# Interface replacements in a nanobody against a geminivirus coat protein

The target was the geminivirus coat protein from Prochlorococcus.

Target sequence: MHTSDSKDSLIAEVAKAADLSMKPYVHSVFLENQLFDNNDFDDLVFKIQCRNIDGEREESMDIELEVYKSGNEINMTISWKSLIDNPILWQGKHAVWMDSSSGVKCEKPPYGNDFESLARRLRTFFKTSLS

Starting nanobody sequence: AVQLQASGGGFVQPGGSLRLSCAASGFTFSIKNMGWFRQAPGKEREFVSAITYDGGSTYYADSVKGRFTISRDNSKNTVYLQMNSLRAEDTATYYCAAFRRSSGNLLNPDGAQYWGQGTQVTVSS

Here is the predicted structure of the unmutated complex.
């Protein structure tokens, strides 16, 4: 299987998870990084672009997802593209919410359940799919 | 293998200029925020400047504002630091660092994912 086939599979799975977690919106997903052929895993950065049910862009609802390994754990961060006044989800084994400006742990925001749902779906996928 | 190769340091008179370069390989440069830090002997590594992955935001330590300019060229996988009006207190080893795109604290060296080997800048009359 070529690297491009693996890239398309990653993109499709992120889009499916976003659609399931963020109803009624639909999402287009883009992978920002280059994939290397030598089995080295770098961080993965996805842009998750939001559209409403009429097909119109909802740029304020665009999401950034970063996925990386730390030891044997898959970790990810999920945030609105705009970080102003919007906490960031850090999802390792457990969810931690962080203030975007200070980086200090904070309370789960109103949108937090949707982001945690997305993180749980993707963590399961990436644990089995990333070597 | 990941490399951040810093270059362009040297000996310069006060008031002079230098341009530092940091060439990246082994990772996707265009998704990383980049920073410059410096360390003088016996001192802690301190923040100098940072630039977001897309070049949309730049940050500077107060001590270098107006004198130093950070820039990046994603097509060359390189971040630059133009240093003008150099002073004796700018003497240090300058290090480039790469940060995850989602990292919110580019001023803290503990948040860096990758480090370069550094390049020496010496400002003396």
């Amino acid at each position: 299987m070529h690297t491009s086939d693996s890239k398309d599979s990653l993109i499709a799975e992120v889009a499916k998870a976003a659609d399931l977690s963020m109803k009624p919106y639909v999402h287009s997903v883009f992978l920002e990084n280059q994939l290397f052929d030598n089995n080295d895993f770098d961080d993965l950065v996805f842009k998750i672009q939001c559209r409403n049910i009429d097909g119109e862009r909802e740029e304020s609802m665009d999401i950034e997802l970063e996925v990386y390994k730390s030891g044997n754990e898959i970790n990810m961060t999920i945030s609105w593209k705009s970080l102003i006044d919007n906490p960031i989800l850090w999802q390792g084994k457990h969810a931690v919410w962080m203030d975007s400006s200070s980086g200090v742990k904070c309370e789960k925001p109103p949108y937090g359940n949707d982001f945690e749902s997305l993180a749980r779906r993707l963590r399961t996928f990436f644990k089995t799919s990333l070597s | 293998a990941v490399q951040l190769q810093a270059s362009g340091g040297g000996f310069v008179q006060p008031g002079g200029s230098l341009r530092l370069s940091c060439a990246a390989s082994g990772f996707t440069f265009s998704i990383k925020n980049m920073g410059w830090f410096r360390q003088a002997p016996g001192k802690e590594r301190e923040f100098v400047s940072a630039i977001t992955y897309d070049g949309g935001s730049t940050y500077y330590a107060d001590s270098v504002k107006g004198r130093f300019t950070i820039s990046r060229d994603n097509s060359k996988n390189t971040v630059y630091l133009q240093m003008n009006s150099l002073r004796a207190e700018d003497t240090a080893t300058y290090y480039c660092a790469a940060f995850r795109r989602s990292s919110g604290n580019l001023l803290n060296p503990d948040g860096a994912q990758y480090w370069g080997q550094g390049t020496q800048v010496t400002v003396s009359s």

None of these binders was made or assayed, so every structure and binding effect here is a prediction.

## Round 1: I31R/K32H/S102Y

The predicted effect of I31R/K32H/S102Y was much weaker binding. In the parent, the best design so far, binder I31 lay against target E32, N33 and V45. Binder K32 formed salt bridges with target D42 and D43, and binder S102 hydrogen-bonded to target E66 and T77. The variant could not be placed reliably, but a mostly neutral histidine probably weakened the charge pairing, and tyrosine may have crowded the serine's site. The parent was kept.

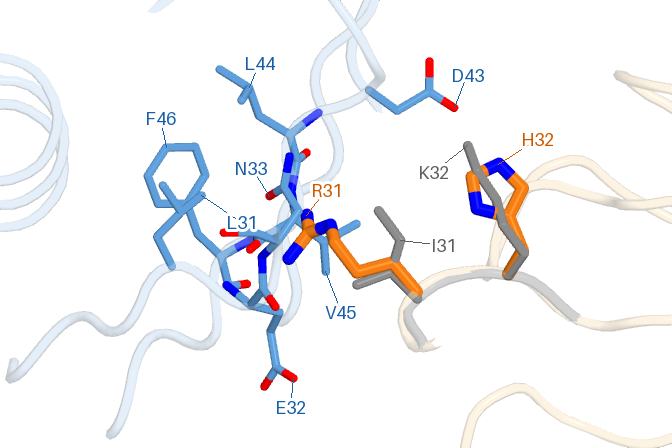
I31R/K32H laid onto the parent's pose, with old side chains gray, new ones orange and target residues, including E32, D43 and V45, blue. Dashes in these pictures mark polar contacts in a single prediction; only those that persist from model to model count as bonds in the text.

## Round 2: S30G/R101L/G104S

The takeaway for S30G/R101L/G104S was that predicted binding deteriorated, so it was dropped. In the binder's CDR3, R101 had made salt bridges with target E32 and E64 and a backbone hydrogen bond to E66. Leucine kept only the contact with target V45, and binder K32 also lost its bridge to target D42. The other replacements altered only glancing contacts, which points to the lost arginine as the likeliest cause.

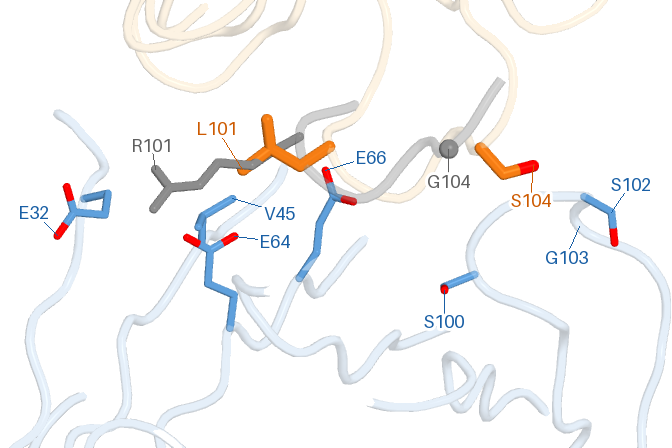
R101L/G104S with target E32, V45, E64, E66 and S100.

## Round 3: F27D/I31K/S102R

Next to the parent, the F27D/I31K/S102R variant was predicted to bind far worse, and it was discarded. No dependable model of the complex emerged. Binder F27 had grazed target F36 and D42, so aspartate there may have met charge repulsion. Arginine at binder position 102 might look suited to target E66, but it is probably too long to reproduce serine's close hydrogen bonds.

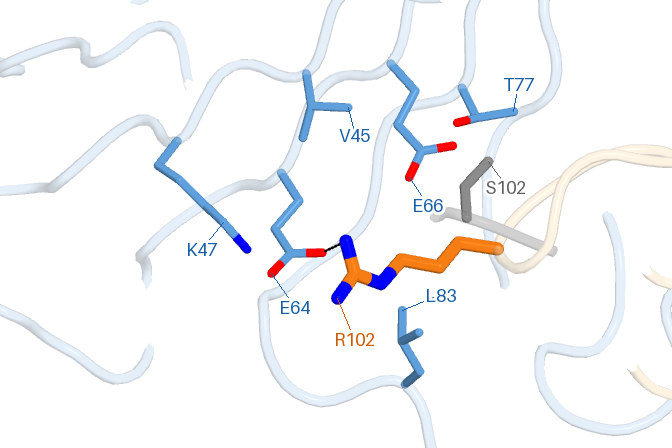
S102R with target K47, E64, E66 and T77.

## Round 4: K32Y/L107R/G111N

K32Y/L107R/G111N left the binder's modelled hold on the target much looser and was not kept. Binder L107 and G111 had made no lasting target contact, whereas K32 in CDR1 had paired with target D42 and D43. Tyrosine cannot supply that positive charge. With the variant's placement uncertain, a change in CDR3 shape was also possible.

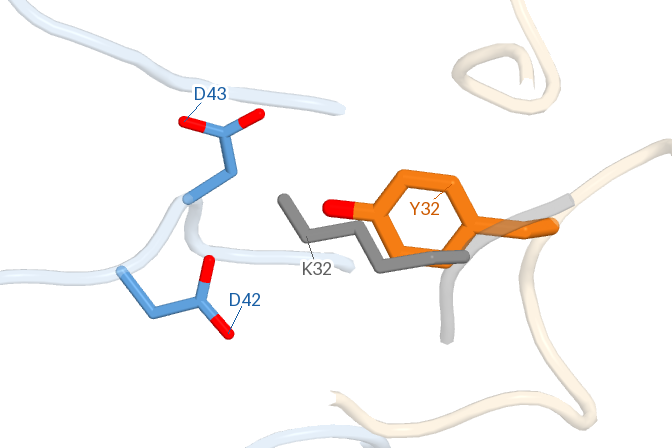
K32Y beside target D42 and D43.

## Round 5: R100F/S102E/G104D

The complex with the R100F/S102E/G104D variant was computed to be far less tight, so the parent stayed. Binder R100 had rested against target D43, E66 and Y68, forming a salt bridge with D43. The new contacts were unresolved, but removing a positive charge and adding carboxylates plausibly turned attraction to this acidic patch into repulsion.

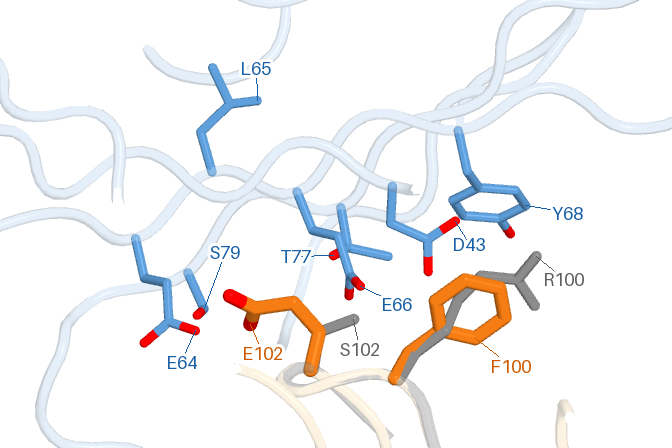
R100F/S102E laid onto the parent's pose, with target D43, E66, Y68 and T77.

## Round 6: I31V/Q113D/Y114W

For predicted binding, I31V/Q113D/Y114W was harmful, and it was set aside. Binder Q113 had hydrogen-bonded to target D43, which an aspartate would tend to repel. Valine shortened the binder side chain facing target V45, and tryptophan enlarged one that had skimmed target D42. Without a trustworthy structure, none could be singled out.

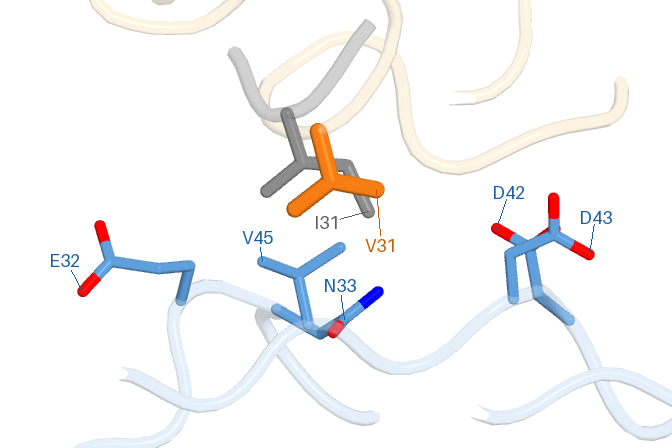
I31V with target E32, N33 and V45.

## Round 7: I31Y/P109A/D110E

The expected effect of I31Y/P109A/D110E was much weaker binding, and the parent remained. Of these binder positions, only 31 had been in steady contact with the target. A tyrosine ring may have been too large beside target E32, N33 and V45, although the variant had no clear placement and the CDR3 replacements could have acted indirectly.

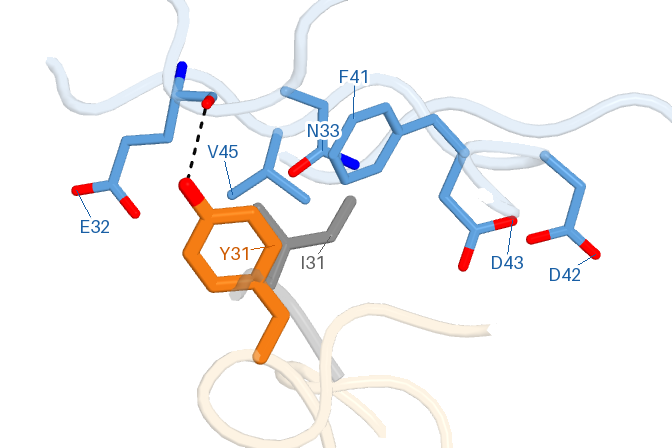
I31Y with target E32, N33, D43 and V45.

## Round 8: G26H/I31R/R101S

The upshot of G26H/I31R/R101S was that modelled binding deteriorated sharply, so it went no further. Its bound arrangement was uncertain, but serine could not replace the salt bridges from binder R101 to target E32 and E64. The binder's CDR1 also gained bulk at position 31 and lost a flexible glycine near target F36, either of which may have added to the cost.

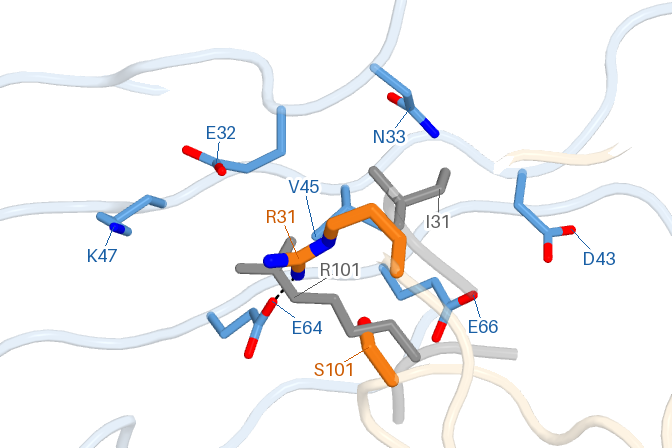
I31R/R101S with target E32, V45, E64 and E66.

## Round 9: G26S/I31Y/S102N

Compared with the parent, G26S/I31Y/S102N was predicted to bind worse and was dropped. Asparagine can hydrogen-bond, but its longer reach may not have matched the fit of binder S102 against target E66 and T77. The loss was smaller than in round 7, which also included I31Y, and no reliable contacts were available to explain the difference.

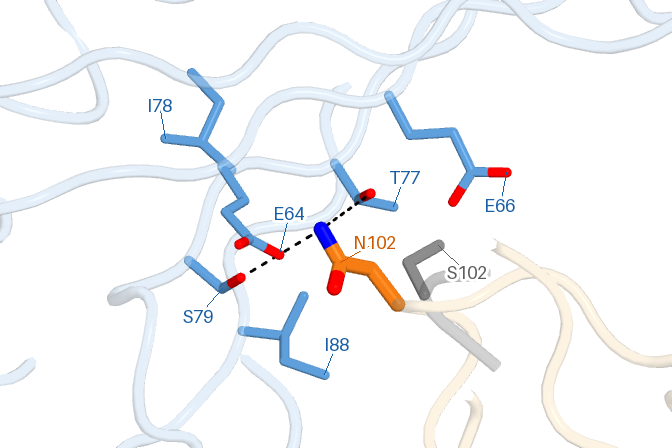
S102N with target E64, E66, T77 and I88.

## Round 10: T28I/I31Y/R100Y

T28I/I31Y/R100Y left the predicted grip far looser than the parent's and was discarded. Binder T28 had sat against target N33 and hydrogen-bonded to the backbone of Q34, and isoleucine lacks the hydroxyl for that bond. Tyrosine at binder position 100 also removed the charge that had paired with target D43. Both losses were plausible causes, though the complex could not be modelled with confidence.

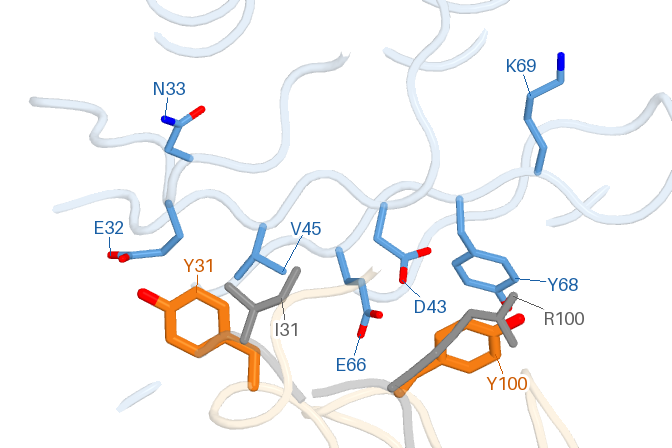
I31Y/R100Y with target N33, D43, V45, E66 and Y68.

## Round 11: F27Y/S30A/I31L

The modelled complex with F27Y/S30A/I31L was less tight, so the parent was retained. Binder L31 met target E32, N33 and V45 just as isoleucine had, while Y27 only brushed target D42 and A30 made no lasting contact. Elsewhere, binder R101 lost its backbone hydrogen bond to target E66. Even conservative CDR1 replacements could apparently shift how CDR3 sat.

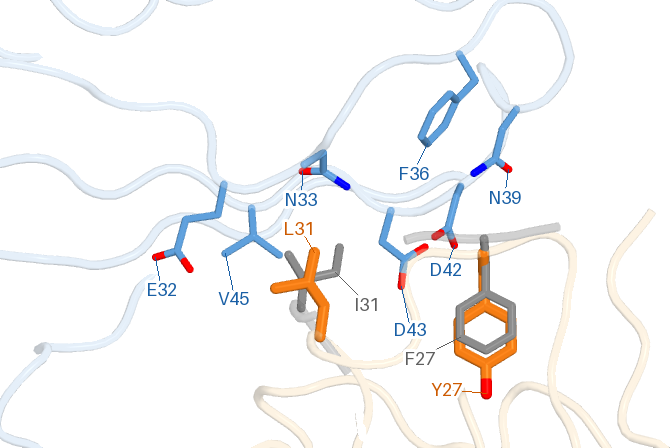
F27Y/I31L with target E32, N33, F36, D42 and V45.

## Round 12: I31N/G104V/P109A

For predicted binding, I31N/G104V/P109A was beneficial, and this variant became the parent. Binder V104 nestled against target S100, which glycine had only grazed. Binder N31 kept the contact with target V45 but gave up E32 and N33, while binder T28 gained contact with target Q34. Binder A109 stayed out of the interface. The added packing may explain the gain, though no replacement was tried alone.

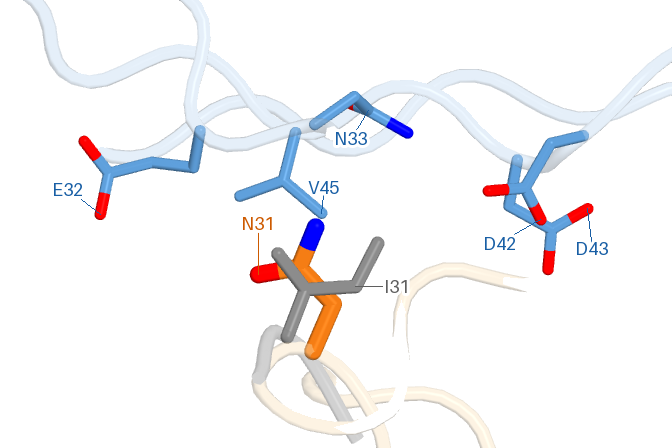
I31N with target E32, N33, D43 and V45.

## Round 13: K32G/Y53L/V104I

The computed effect of K32G/Y53L/V104I was much weaker binding than the new parent's, and it was not kept. Glycine removed the binder lysine that had paired with target D43, probably the main cost. Binder Y53 in CDR2 had only skimmed target E64, and isoleucine added bulk near target S100. The variant's own contacts could not be established.

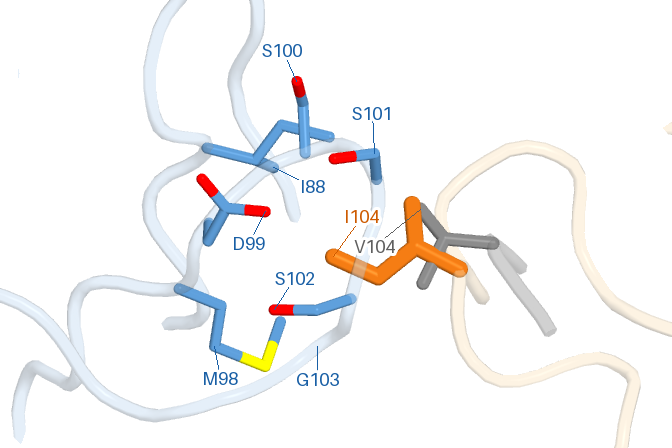
V104I with target I88, D99, S100 and G103.

## Round 14: N31L/R100N/V104T

The takeaway for N31L/R100N/V104T was a steep fall in predicted binding, so the parent stayed. No convincing bound structure emerged. Asparagine lacks the charge and reach that binder R100 had used along target D43, E66 and Y68, and threonine made the contact with target S100 more polar. Leucine at binder position 31 had still allowed a defined interface in round 11, making R100N the stronger suspect.

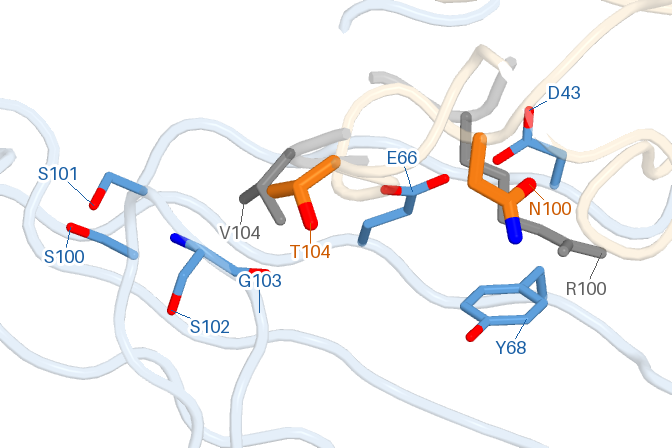
R100N/V104T with target D43, E66, Y68 and S100.

## Round 15: G26P/T28R/V104T

Next to the parent, G26P/T28R/V104T was expected to bind far worse and was set aside. Binder T28 had fitted against target N33 and Q34, with hydrogen bonds to Q34 and D42. A long arginine, with a rigid proline nearby, may have disrupted this part of CDR1. The placement was too uncertain to confirm that or to clear V104T.

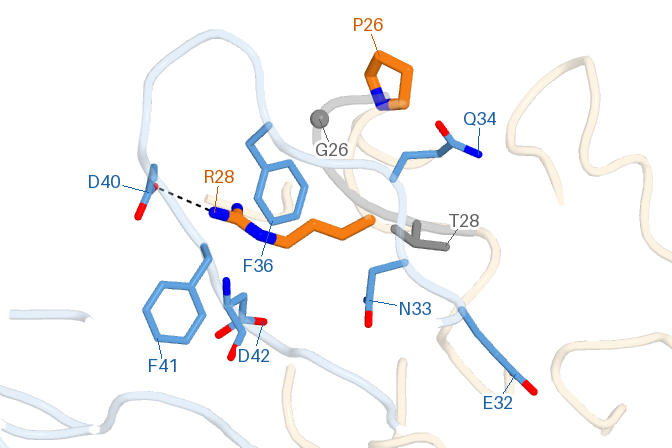
G26P/T28R with target N33, Q34, F36 and D42.

## Round 16: T52S/S57T/S103N

T52S/S57T/S103N left the binder's predicted hold tighter, and all three replacements were carried into the new parent. Binder positions 52 and 57 in CDR2 and 103 in CDR3 had no stable target contact before or after. The contacts therefore did not explain the gain, although an effect on loop shape was possible.

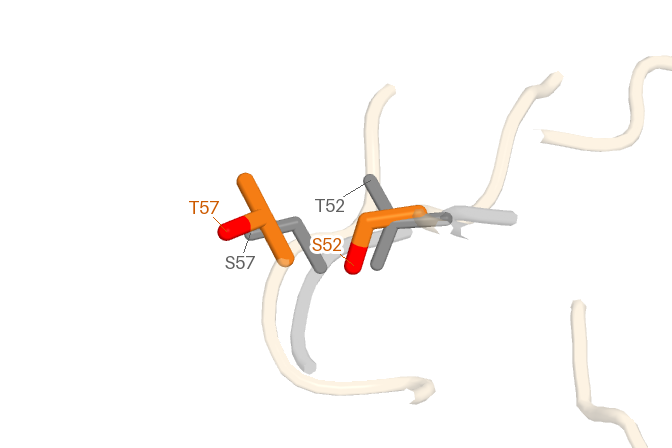
T52S/S57T, with no target residue close enough to be drawn.

## Round 17: T28Q/K32R/S102V

The complex with T28Q/K32R/S102V was predicted to be far less tight, and the variant was dropped. Valine lacks the hydroxyl that binder S102 had offered to target E66 and T77, and glutamine may have been too long to replace binder T28 against target Q34. Arginine preserved the charge facing target D42 and D43, but with the geometry unresolved, its own effect was unknown.

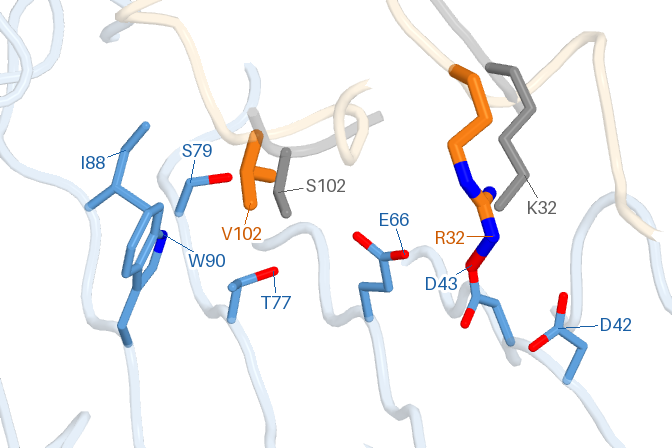
K32R/S102V with target D42, D43, E66 and T77.

## Round 18: T28Y/K32H/R101Y

For modelled binding, T28Y/K32H/R101Y was very harmful, so the parent was kept. Binder K32 had paired with target D42 and D43, and binder R101 with target E64. Mostly uncharged rings probably sacrificed that attraction, while tyrosine at binder position 28 may have crowded target N33 and Q34. The variant could not be positioned reliably.

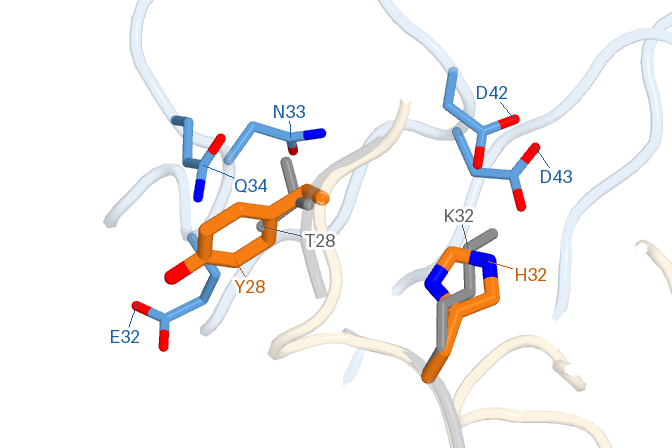
T28Y/K32H laid onto the parent's pose, with target N33, Q34, D42 and D43.

## The resulting design

The best design came from round 16 and carried I31N/T52S/S57T/S103N/G104V/P109A. It was predicted to bind far better than the starting nanobody, with moderate confidence in its modelled interface.

Final sequence: AVQLQASGGGFVQPGGSLRLSCAASGFTFSNKNMGWFRQAPGKEREFVSAISYDGGTTYYADSVKGRFTISRDNSKNTVYLQMNSLRAEDTATYYCAAFRRSNVNLLNADGAQYWGQGTQVTVSS

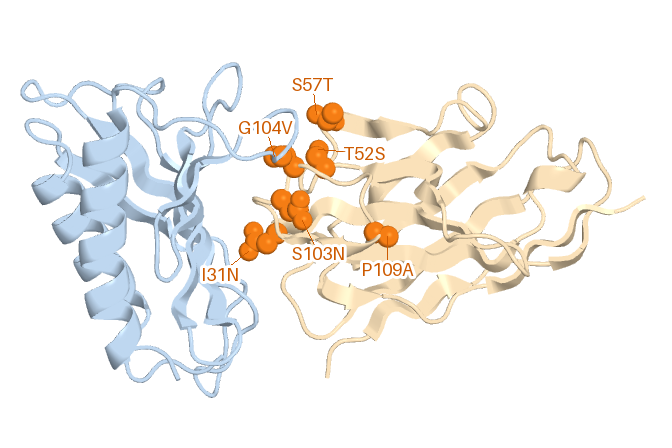
The whole final complex, with the target pale blue, the binder pale orange and side chains that differ from the start as orange spheres.

## What this target wants from a binder

The predictions favored well-placed positive charges against an acidic surface. Binder K32 paired with target D42 and D43, binder R100 with target D43, and binder R101 with target E64. The arginines also supplied packing, R100 against target E66 and Y68, and R101 against target V45.

They also favored small hydroxyl-bearing side chains: binder T28 for the backbone of target Q34, and binder S102 for target E66 and T77. Every variant that changed one of these five binder positions fared worse, though always alongside other replacements. In support, binder F27 and Y114 met target D42, and binder Q113 hydrogen-bonded to target D43.

The favored combination included a compact asparagine at binder position 31, against target V45, and a valine at 104, against target S100. The predictions argued against long or aromatic side chains at 31, anything bulkier at 28 or 102, the loss of the key positive charges, and new carboxylates facing the target's acids. The predicted gains came from modest replacements that left the charged and hydrogen-bonding core residues in place.